# Side-chain changes in a minibinder against a mitochondrial inner membrane protease subunit

A phenylalanine on a surface loop stood out in this binding site, offering its ring to several binder side chains at once. It belonged to the target, a mitochondrial inner membrane protease subunit from Saccharomycetales.

Target sequence: MSYFSGIYPGLRTGLITLSWLPVVYTFSNHVYQPCQISGMSMTPTFNPGVATTEKDIAIVQKFNVRRPNSLVRGDVVMFRSPQNPEKLLTKRVVGLQGDEILAKSPPYPKKVAKVPRNHLWVEGDNAFHSIDSNNFGPISQALVTGKVVAIVYPFSRFRADIRKGGRDARKPPDREDVKLLDDFE

Starting minibinder, 65 residues: GPVDQIADYLMEKYGYDEAEPEPPYNEYKDQPYTVIWFYRKSDGKQAFANVIKKDGVWYAYVYRQ

All structures and binding effects here were predicted by a model, and experiments might show something different.

That phenylalanine was target Phe128. The site also included a proline-rich target loop, Lys104 to Pro109, and a target strand, Glu176 to Leu180, which paired with the binder's fourth strand. Each mutant was built on the best design so far, called the baseline, and compared with it.

## Trp58Tyr

Binder Trp58, in the fourth strand, shared a backbone hydrogen bond with target Leu180 and rested against Leu180 and Phe184. With Trp58Tyr, predicted binding weakened, and the starting design remained the baseline.

The mutant could not be placed reliably on the target, so its contacts were unknown. Tyrosine has the same backbone groups, but its smaller, more polar ring may have covered this hydrophobic patch less well.

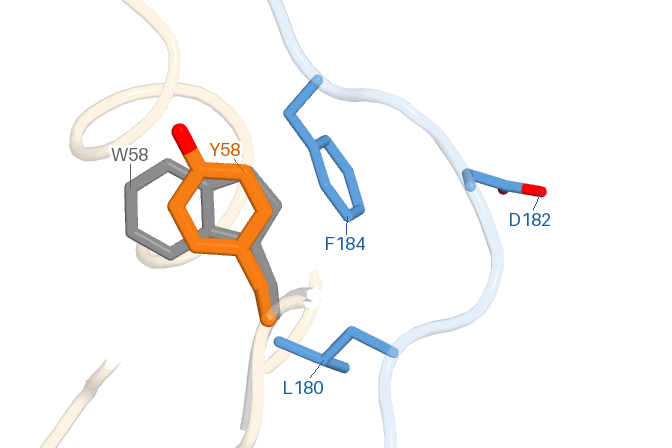
Trp58Tyr laid onto the earlier design's pose, with the old side chain in gray, the new one in orange, and target Leu180, Asp182 and Phe184 in blue. Only one of the repeated predictions is pictured each time, with dashes for its possible hydrogen bonds; a bond that most other predictions lack is treated as absent in the text.

## Ala60His

Further along that strand, binder Ala60 paired backbone to backbone with target Val178. Carrying Ala60His, the binder was expected to attach less firmly, and the change was dropped.

No dependable bound structure emerged. A bulky, polar imidazole may have been hard to fit where the strands drew together.

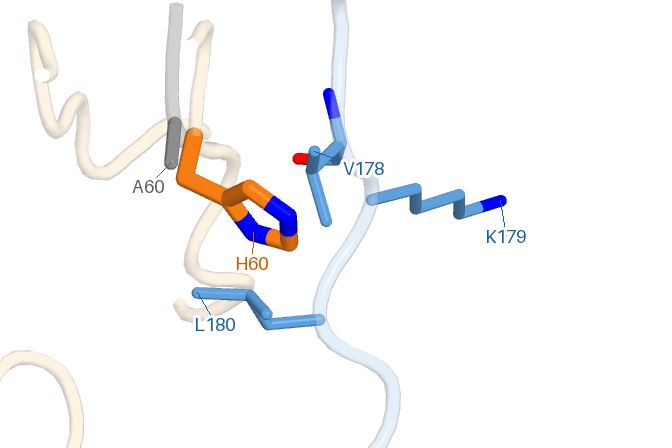
Ala60His laid onto the earlier design's pose, beside target Val178, Lys179 and Leu180.

## Ala60His/Gln65Asn

This mutant combined the same histidine, opposite target Val178, with a shortening of the binder's terminal Gln65, which lay against target Phe128. In our computational screen, Ala60His/Gln65Asn was predicted to weaken binding, so the baseline stayed.

Its placement was again uncertain. The shorter amide did not rescue the histidine mutant, although its own effect remained unknown.

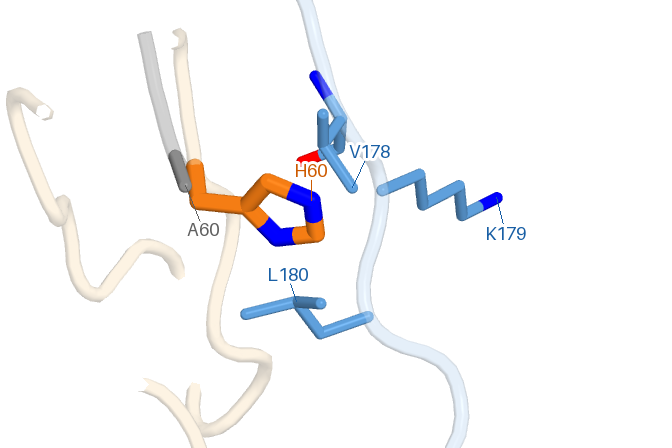
Ala60His from the double mutant, laid onto the earlier design's pose near target Val178, Lys179 and Leu180.

## Gln5Met/Ala47Met

Gln5, in the binder's helix, touched target Phe184 and hydrogen-bonded to the backbone of Glu185. Binder Ala47, in the third strand, only grazed target Phe128. The thing to know about Gln5Met/Ala47Met was that it greatly weakened the modelled interaction. Neither change was kept.

The model gave no trustworthy complex. Methionine cannot reproduce an amide's hydrogen bonding and needs much more room than alanine, so either change could have been costly.

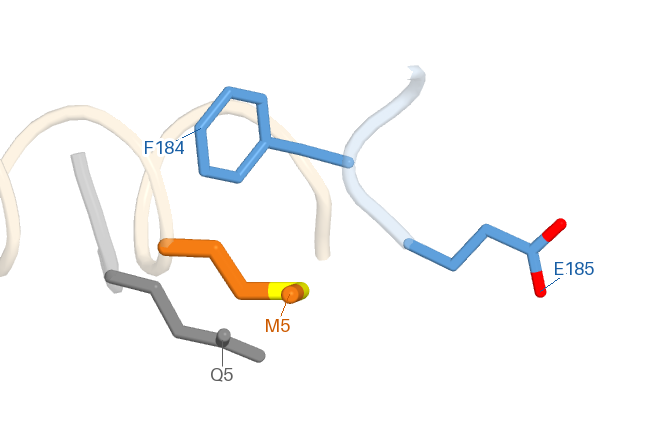
Gln5Met with target Phe184 and Glu185.

## Trp58Tyr/Tyr63Met

Here the change at binder Trp58, beside target Leu180 and Phe184, joined another in the fourth strand. Binder Tyr63 had leaned on target Lys104 and Arg175 and hydrogen-bonded to the Pro106 backbone. Binding was computed for Trp58Tyr/Tyr63Met, which hurt it severely, and the pair was discarded.

New contacts could not be assigned. Since Trp58Tyr alone had cost less, Tyr63 probably contributed too: an aromatic face suits long, positively charged side chains, and methionine has neither ring nor hydroxyl.

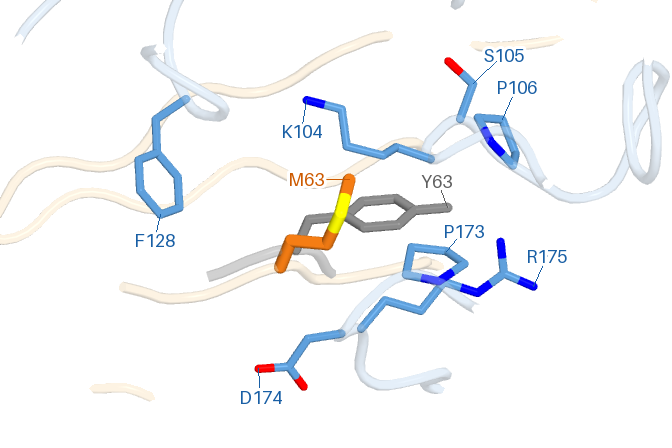
Tyr63Met among target residues including Lys104, Pro106, Phe128 and Arg175.

## Lys53Gln

Binder Lys53, in the third strand, formed a salt bridge with target Asp183. When the binder took on Lys53Gln, its predicted engagement was essentially preserved, and the baseline kept lysine.

Glutamine found no lasting partner, and binder Tyr25 lost touch with target Ile131. The salt bridge apparently added little, as often happens when water competes for both charges.

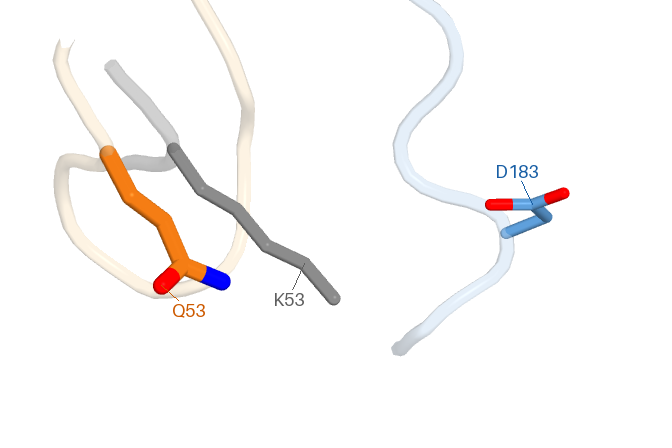
Lys53Gln with target Asp183.

## Tyr14His/Asn50Gln

Tyr14, in the binder's helix, lay against target Glu176 and hydrogen-bonded to it. Binder Asn50, in the third strand, bonded to the backbone of target Pro106 and touched Pro107. With Tyr14His/Asn50Gln, predicted binding fell sharply, leaving the baseline as it was.

The bound arrangement was unresolved. One polar side chain became shorter and the other longer, which may have misplaced their hydrogen-bonding groups, but neither could be singled out.

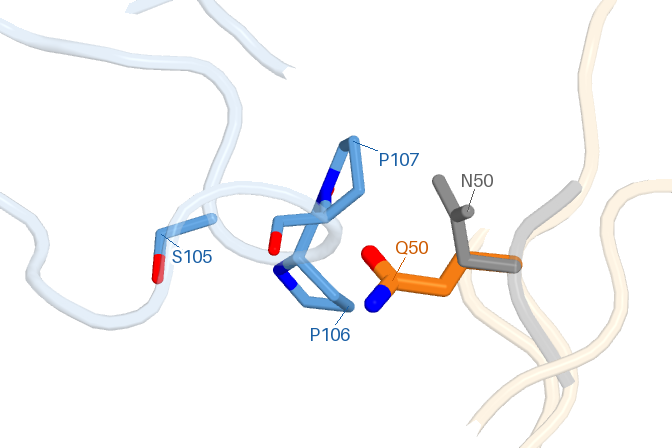
Asn50Gln laid onto the earlier design's pose, beside target Ser105, Pro106 and Pro107.

## Ile6Leu/Tyr14Asp

Both changes fell in the binder's helix, where Ile6 nestled against target Leu180 and Phe184, and Tyr14 met target Glu176. Carrying Ile6Leu/Tyr14Asp, the binder was predicted to hold on less firmly, and the pair was set aside.

There was no reliable structure to inspect. Aspartate may have repelled the target glutamate or, like histidine, lacked tyrosine's reach. Leucine's different branching could also have mattered.

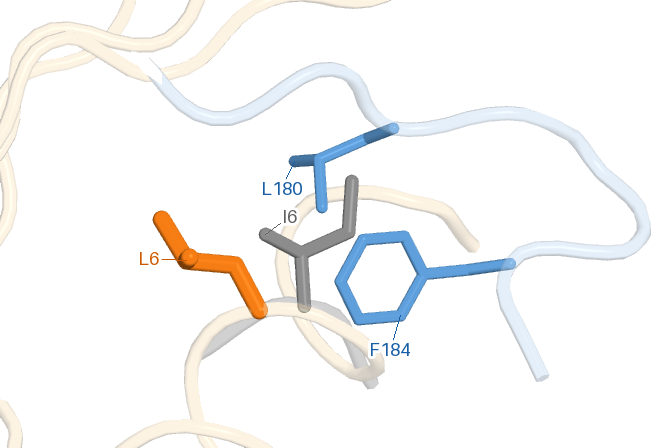
Ile6Leu with target Leu180 and Phe184.

## Tyr28Phe/Phe48Gln

Tyr28, in a binder loop, sat against target Tyr108, Pro109 and Phe136 and hydrogen-bonded to the Phe136 backbone. Binder Phe48, in the third strand, met target Phe128. In our computational screen, Tyr28Phe/Phe48Gln was predicted to strengthen binding greatly, and it became the baseline.

Binder Phe28 gave up the hydrogen bond but kept its neighbors and added target Pro107, Asn135 and Gly137. Binder Gln48 stayed against target Phe128 while bonding to the backbones of His129 and Ser130, and binder Ile52 reached target Pro106. Removing the hydroxyl may have let the ring settle more closely, while the new amide satisfied exposed backbone groups. The credit belonged to the pair, since neither was tried alone.

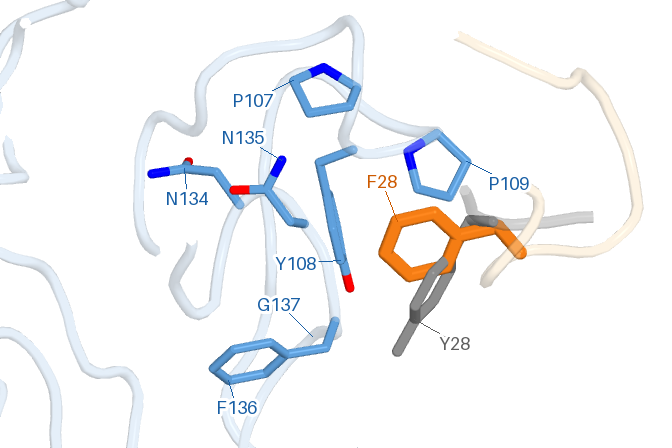
Tyr28Phe with target Pro107 to Pro109 and Asn134 to Gly137.

## Gln48Met/Gln65Glu

Binder Gln48 and Gln65 both touched target Phe128, and Gln48 also bonded to the target backbone at His129 and Ser130. The main point about Gln48Met/Gln65Glu was that it weakened the computed interaction, so both glutamines stayed.

Both replacements still met target Phe128, but methionine made no hydrogen bonds. Binder Trp37 and Tyr39 gained contacts with that loop, while binder Gln5 and Asn50 lost bonds to the target backbone and binder Val35 left target Ile131. A preference for an amide at position 48 would fit both this mutant and the previous one, though the new charge at 65 could have contributed.

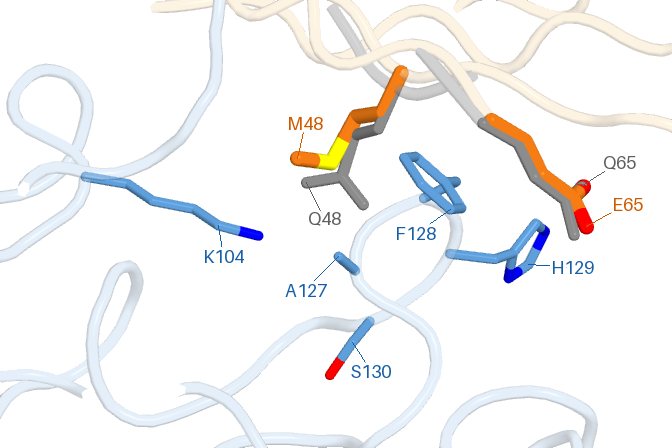
Gln48Met/Gln65Glu with target Lys104 and Ala127 to Ser130.

## Pro24Tyr

Binder Pro24, in the first strand, had no persistent contact with the target. Once the binder took on Pro24Tyr, its predicted engagement was enhanced, and the change joined the baseline.

Tyr24 lay against target Ile131. Binder Asn26 gained a hydrogen bond to the backbone of target Pro107, and binder Lys29 and Trp37 met target Pro109 and Phe128, respectively. Meanwhile, binder Phe28 withdrew from target Pro107, Asn135 and Gly137. The new ring probably helped by covering a hydrophobic side chain, and removing proline may also have relaxed the strand.

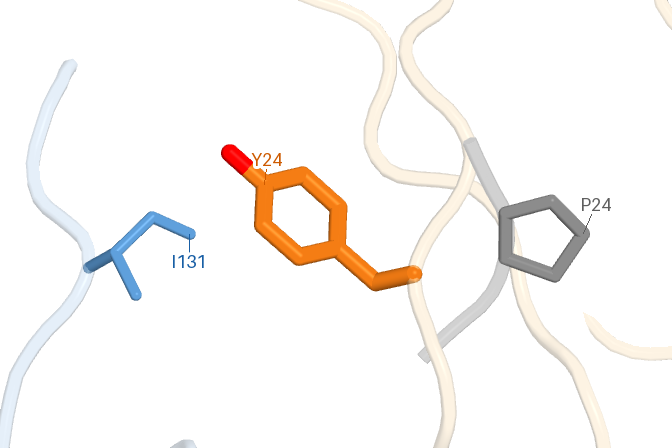
Pro24Tyr with target Ile131.

## Gln46Phe/Arg64Ile

Binder Gln46, in the third strand, hydrogen-bonded to target Asn126, and binder Arg64, in the fourth, formed a salt bridge with target Glu176. Binding was modelled for Gln46Phe/Arg64Ile, which hurt it, and neither change went forward.

Phe46 touched target Met40, Phe128 and His129, whereas Ile64 merely brushed target Phe128, Asp174 and Glu176. Binder Tyr63 gained a bond to the backbone of target Pro106. These additions apparently did not repay the lost polar pairings, though which loss mattered more was unclear.

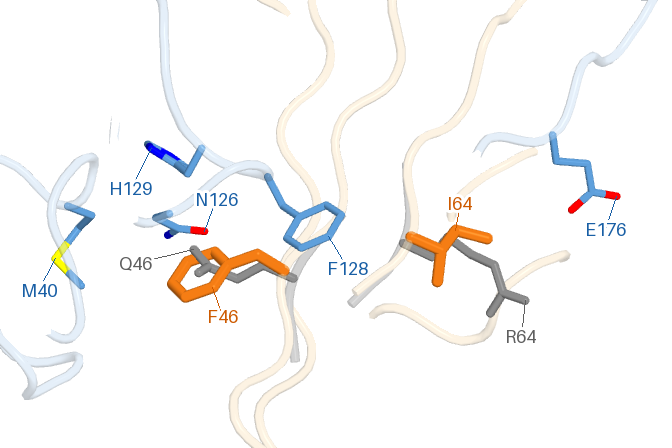
Gln46Phe/Arg64Ile with target Met40, Asn126, Phe128, His129 and Glu176.

## Asn26Gly

Binder Asn26, in the first strand, now hydrogen-bonded to the backbone of target Pro107. With Asn26Gly, predicted binding held about steady, and the baseline retained asparagine.

Glycine made no stable contact. Binder Trp37 parted from target Phe128 and Ser130, and binder Tyr39 from target Val50. New hydrogen bonds, from binder Glu20 to target His129 and from binder Tyr24 to target Gln83, may have compensated.

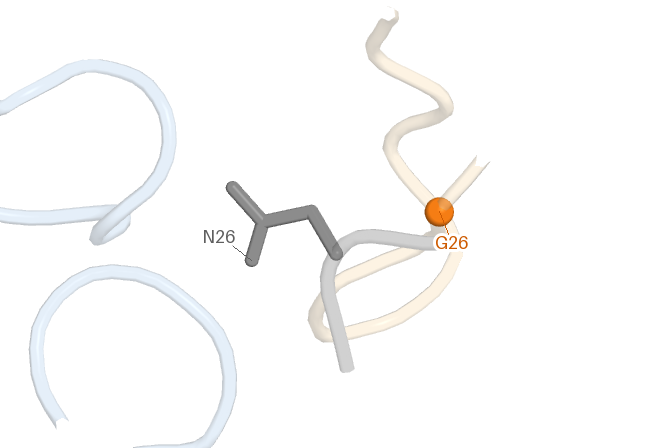
Asn26Gly with the old binder laid onto the new pose and no target residue near enough to draw.

## Asn26Tyr

The same binder asparagine, with its bond to target Pro107, was next exchanged for an aromatic residue. Carrying Asn26Tyr, the binder was expected to attach less firmly, so the baseline stood.

Tyr26 touched target Gln83, binder Phe28 regained target Asn135 and Gly137, and binder Val35 met target Ile131. The hydrogen bond disappeared, along with the same Trp37 and Tyr39 contacts as in the glycine mutant. Those shared losses could not by themselves explain the difference, which perhaps came from tyrosine's bulk or the absence of compensating bonds.

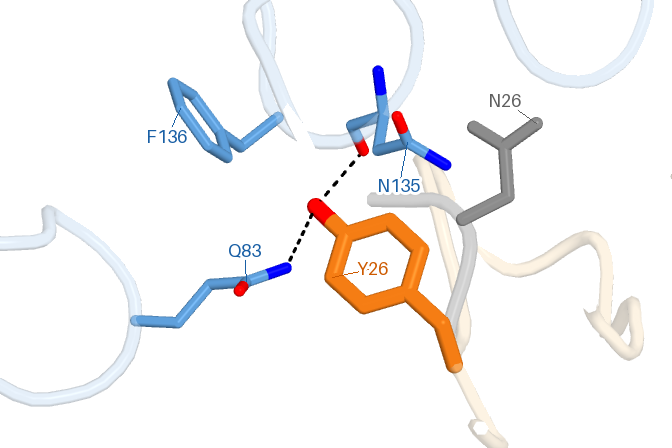
Asn26Tyr with the old binder laid onto the new pose, near target Gln83, Asn135 and Phe136.

## Tyr61Ser

Binder Tyr61, in the fourth strand, rested on target Pro106, Arg175 and Asp177. In our computational screen, Tyr61Ser was predicted to leave binding roughly unchanged, and it was not adopted.

Serine still touched target Pro106 and Arg175, and it hydrogen-bonded to Asp177. Binder Tyr63 gained bonds to the target backbone at Ser105 and Pro106, while binder Asn50 lost its bond to Pro106. Polar contacts seemed able to stand in for the ring.

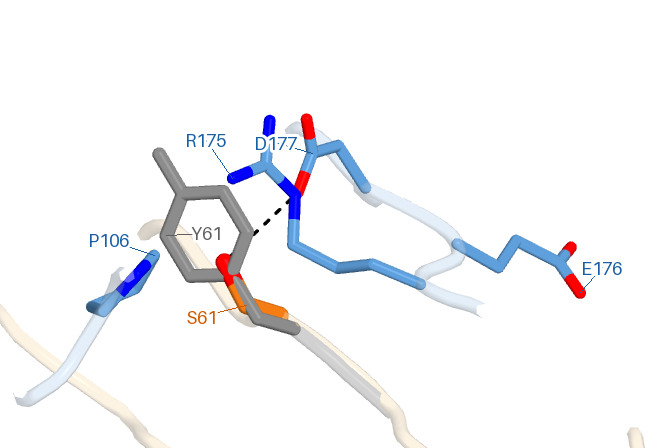
Tyr61Ser with target Pro106, Arg175, Glu176 and Asp177.

## Pro24Tyr/Tyr28Phe/Phe48Gln

The best design overall carried these three changes and was predicted to bind far better than the start.

Final sequence: GPVDQIADYLMEKYGYDEAEPEPYYNEFKDQPYTVIWFYRKSDGKQAQANVIKKDGVWYAYVYRQ

In its confidently modelled interface, binder Gln48 still lay against target Phe128 but now hydrogen-bonded to target Lys104. A side chain's partners can shift as the rest of a design changes.

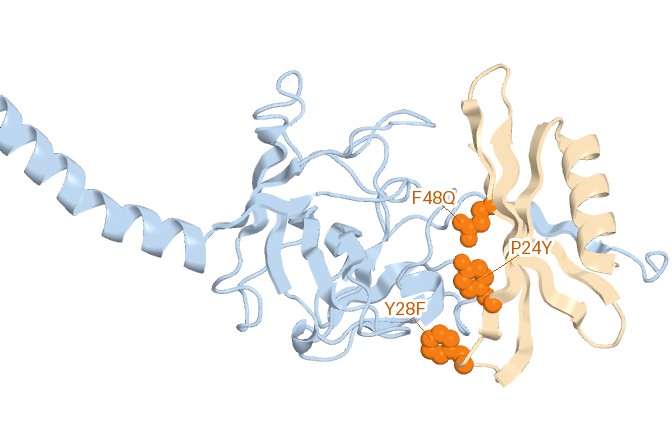
The whole final complex, with the target in pale blue, the binder in pale orange, and side chains that differ from the start as orange spheres.

## What the predictions favored

The favored interface rested on strand pairing between binder Trp58, Ala60 and Val62 and target Leu180, Val178 and Glu176. The predictions preferred tryptophan at 58, a small residue at 60 and probably tyrosine at 63. Nearby, binder Ile6 covered target Leu180 and Phe184, while binder Tyr14 and Arg64 gave target Glu176 polar partners.

Against the target's loops, the predictions favored tyrosine at binder position 24, on target Ile131. They also favored, as a pair, phenylalanine at 28 against target Tyr108, Pro109 and Phe136, and glutamine at 48, which shared target Phe128 with binder Trp37. Glutamine at binder position 53, glycine at 26 and serine at 61 were tolerated without gain.

The predictions argued against bulky rings at binder positions 26 and 60 and a smaller ring at 58. With less certainty, because the changes came in pairs, they also argued against shortening binder Tyr14 or replacing binder Gln5, Gln46, Gln48 or Arg64 with hydrophobic side chains.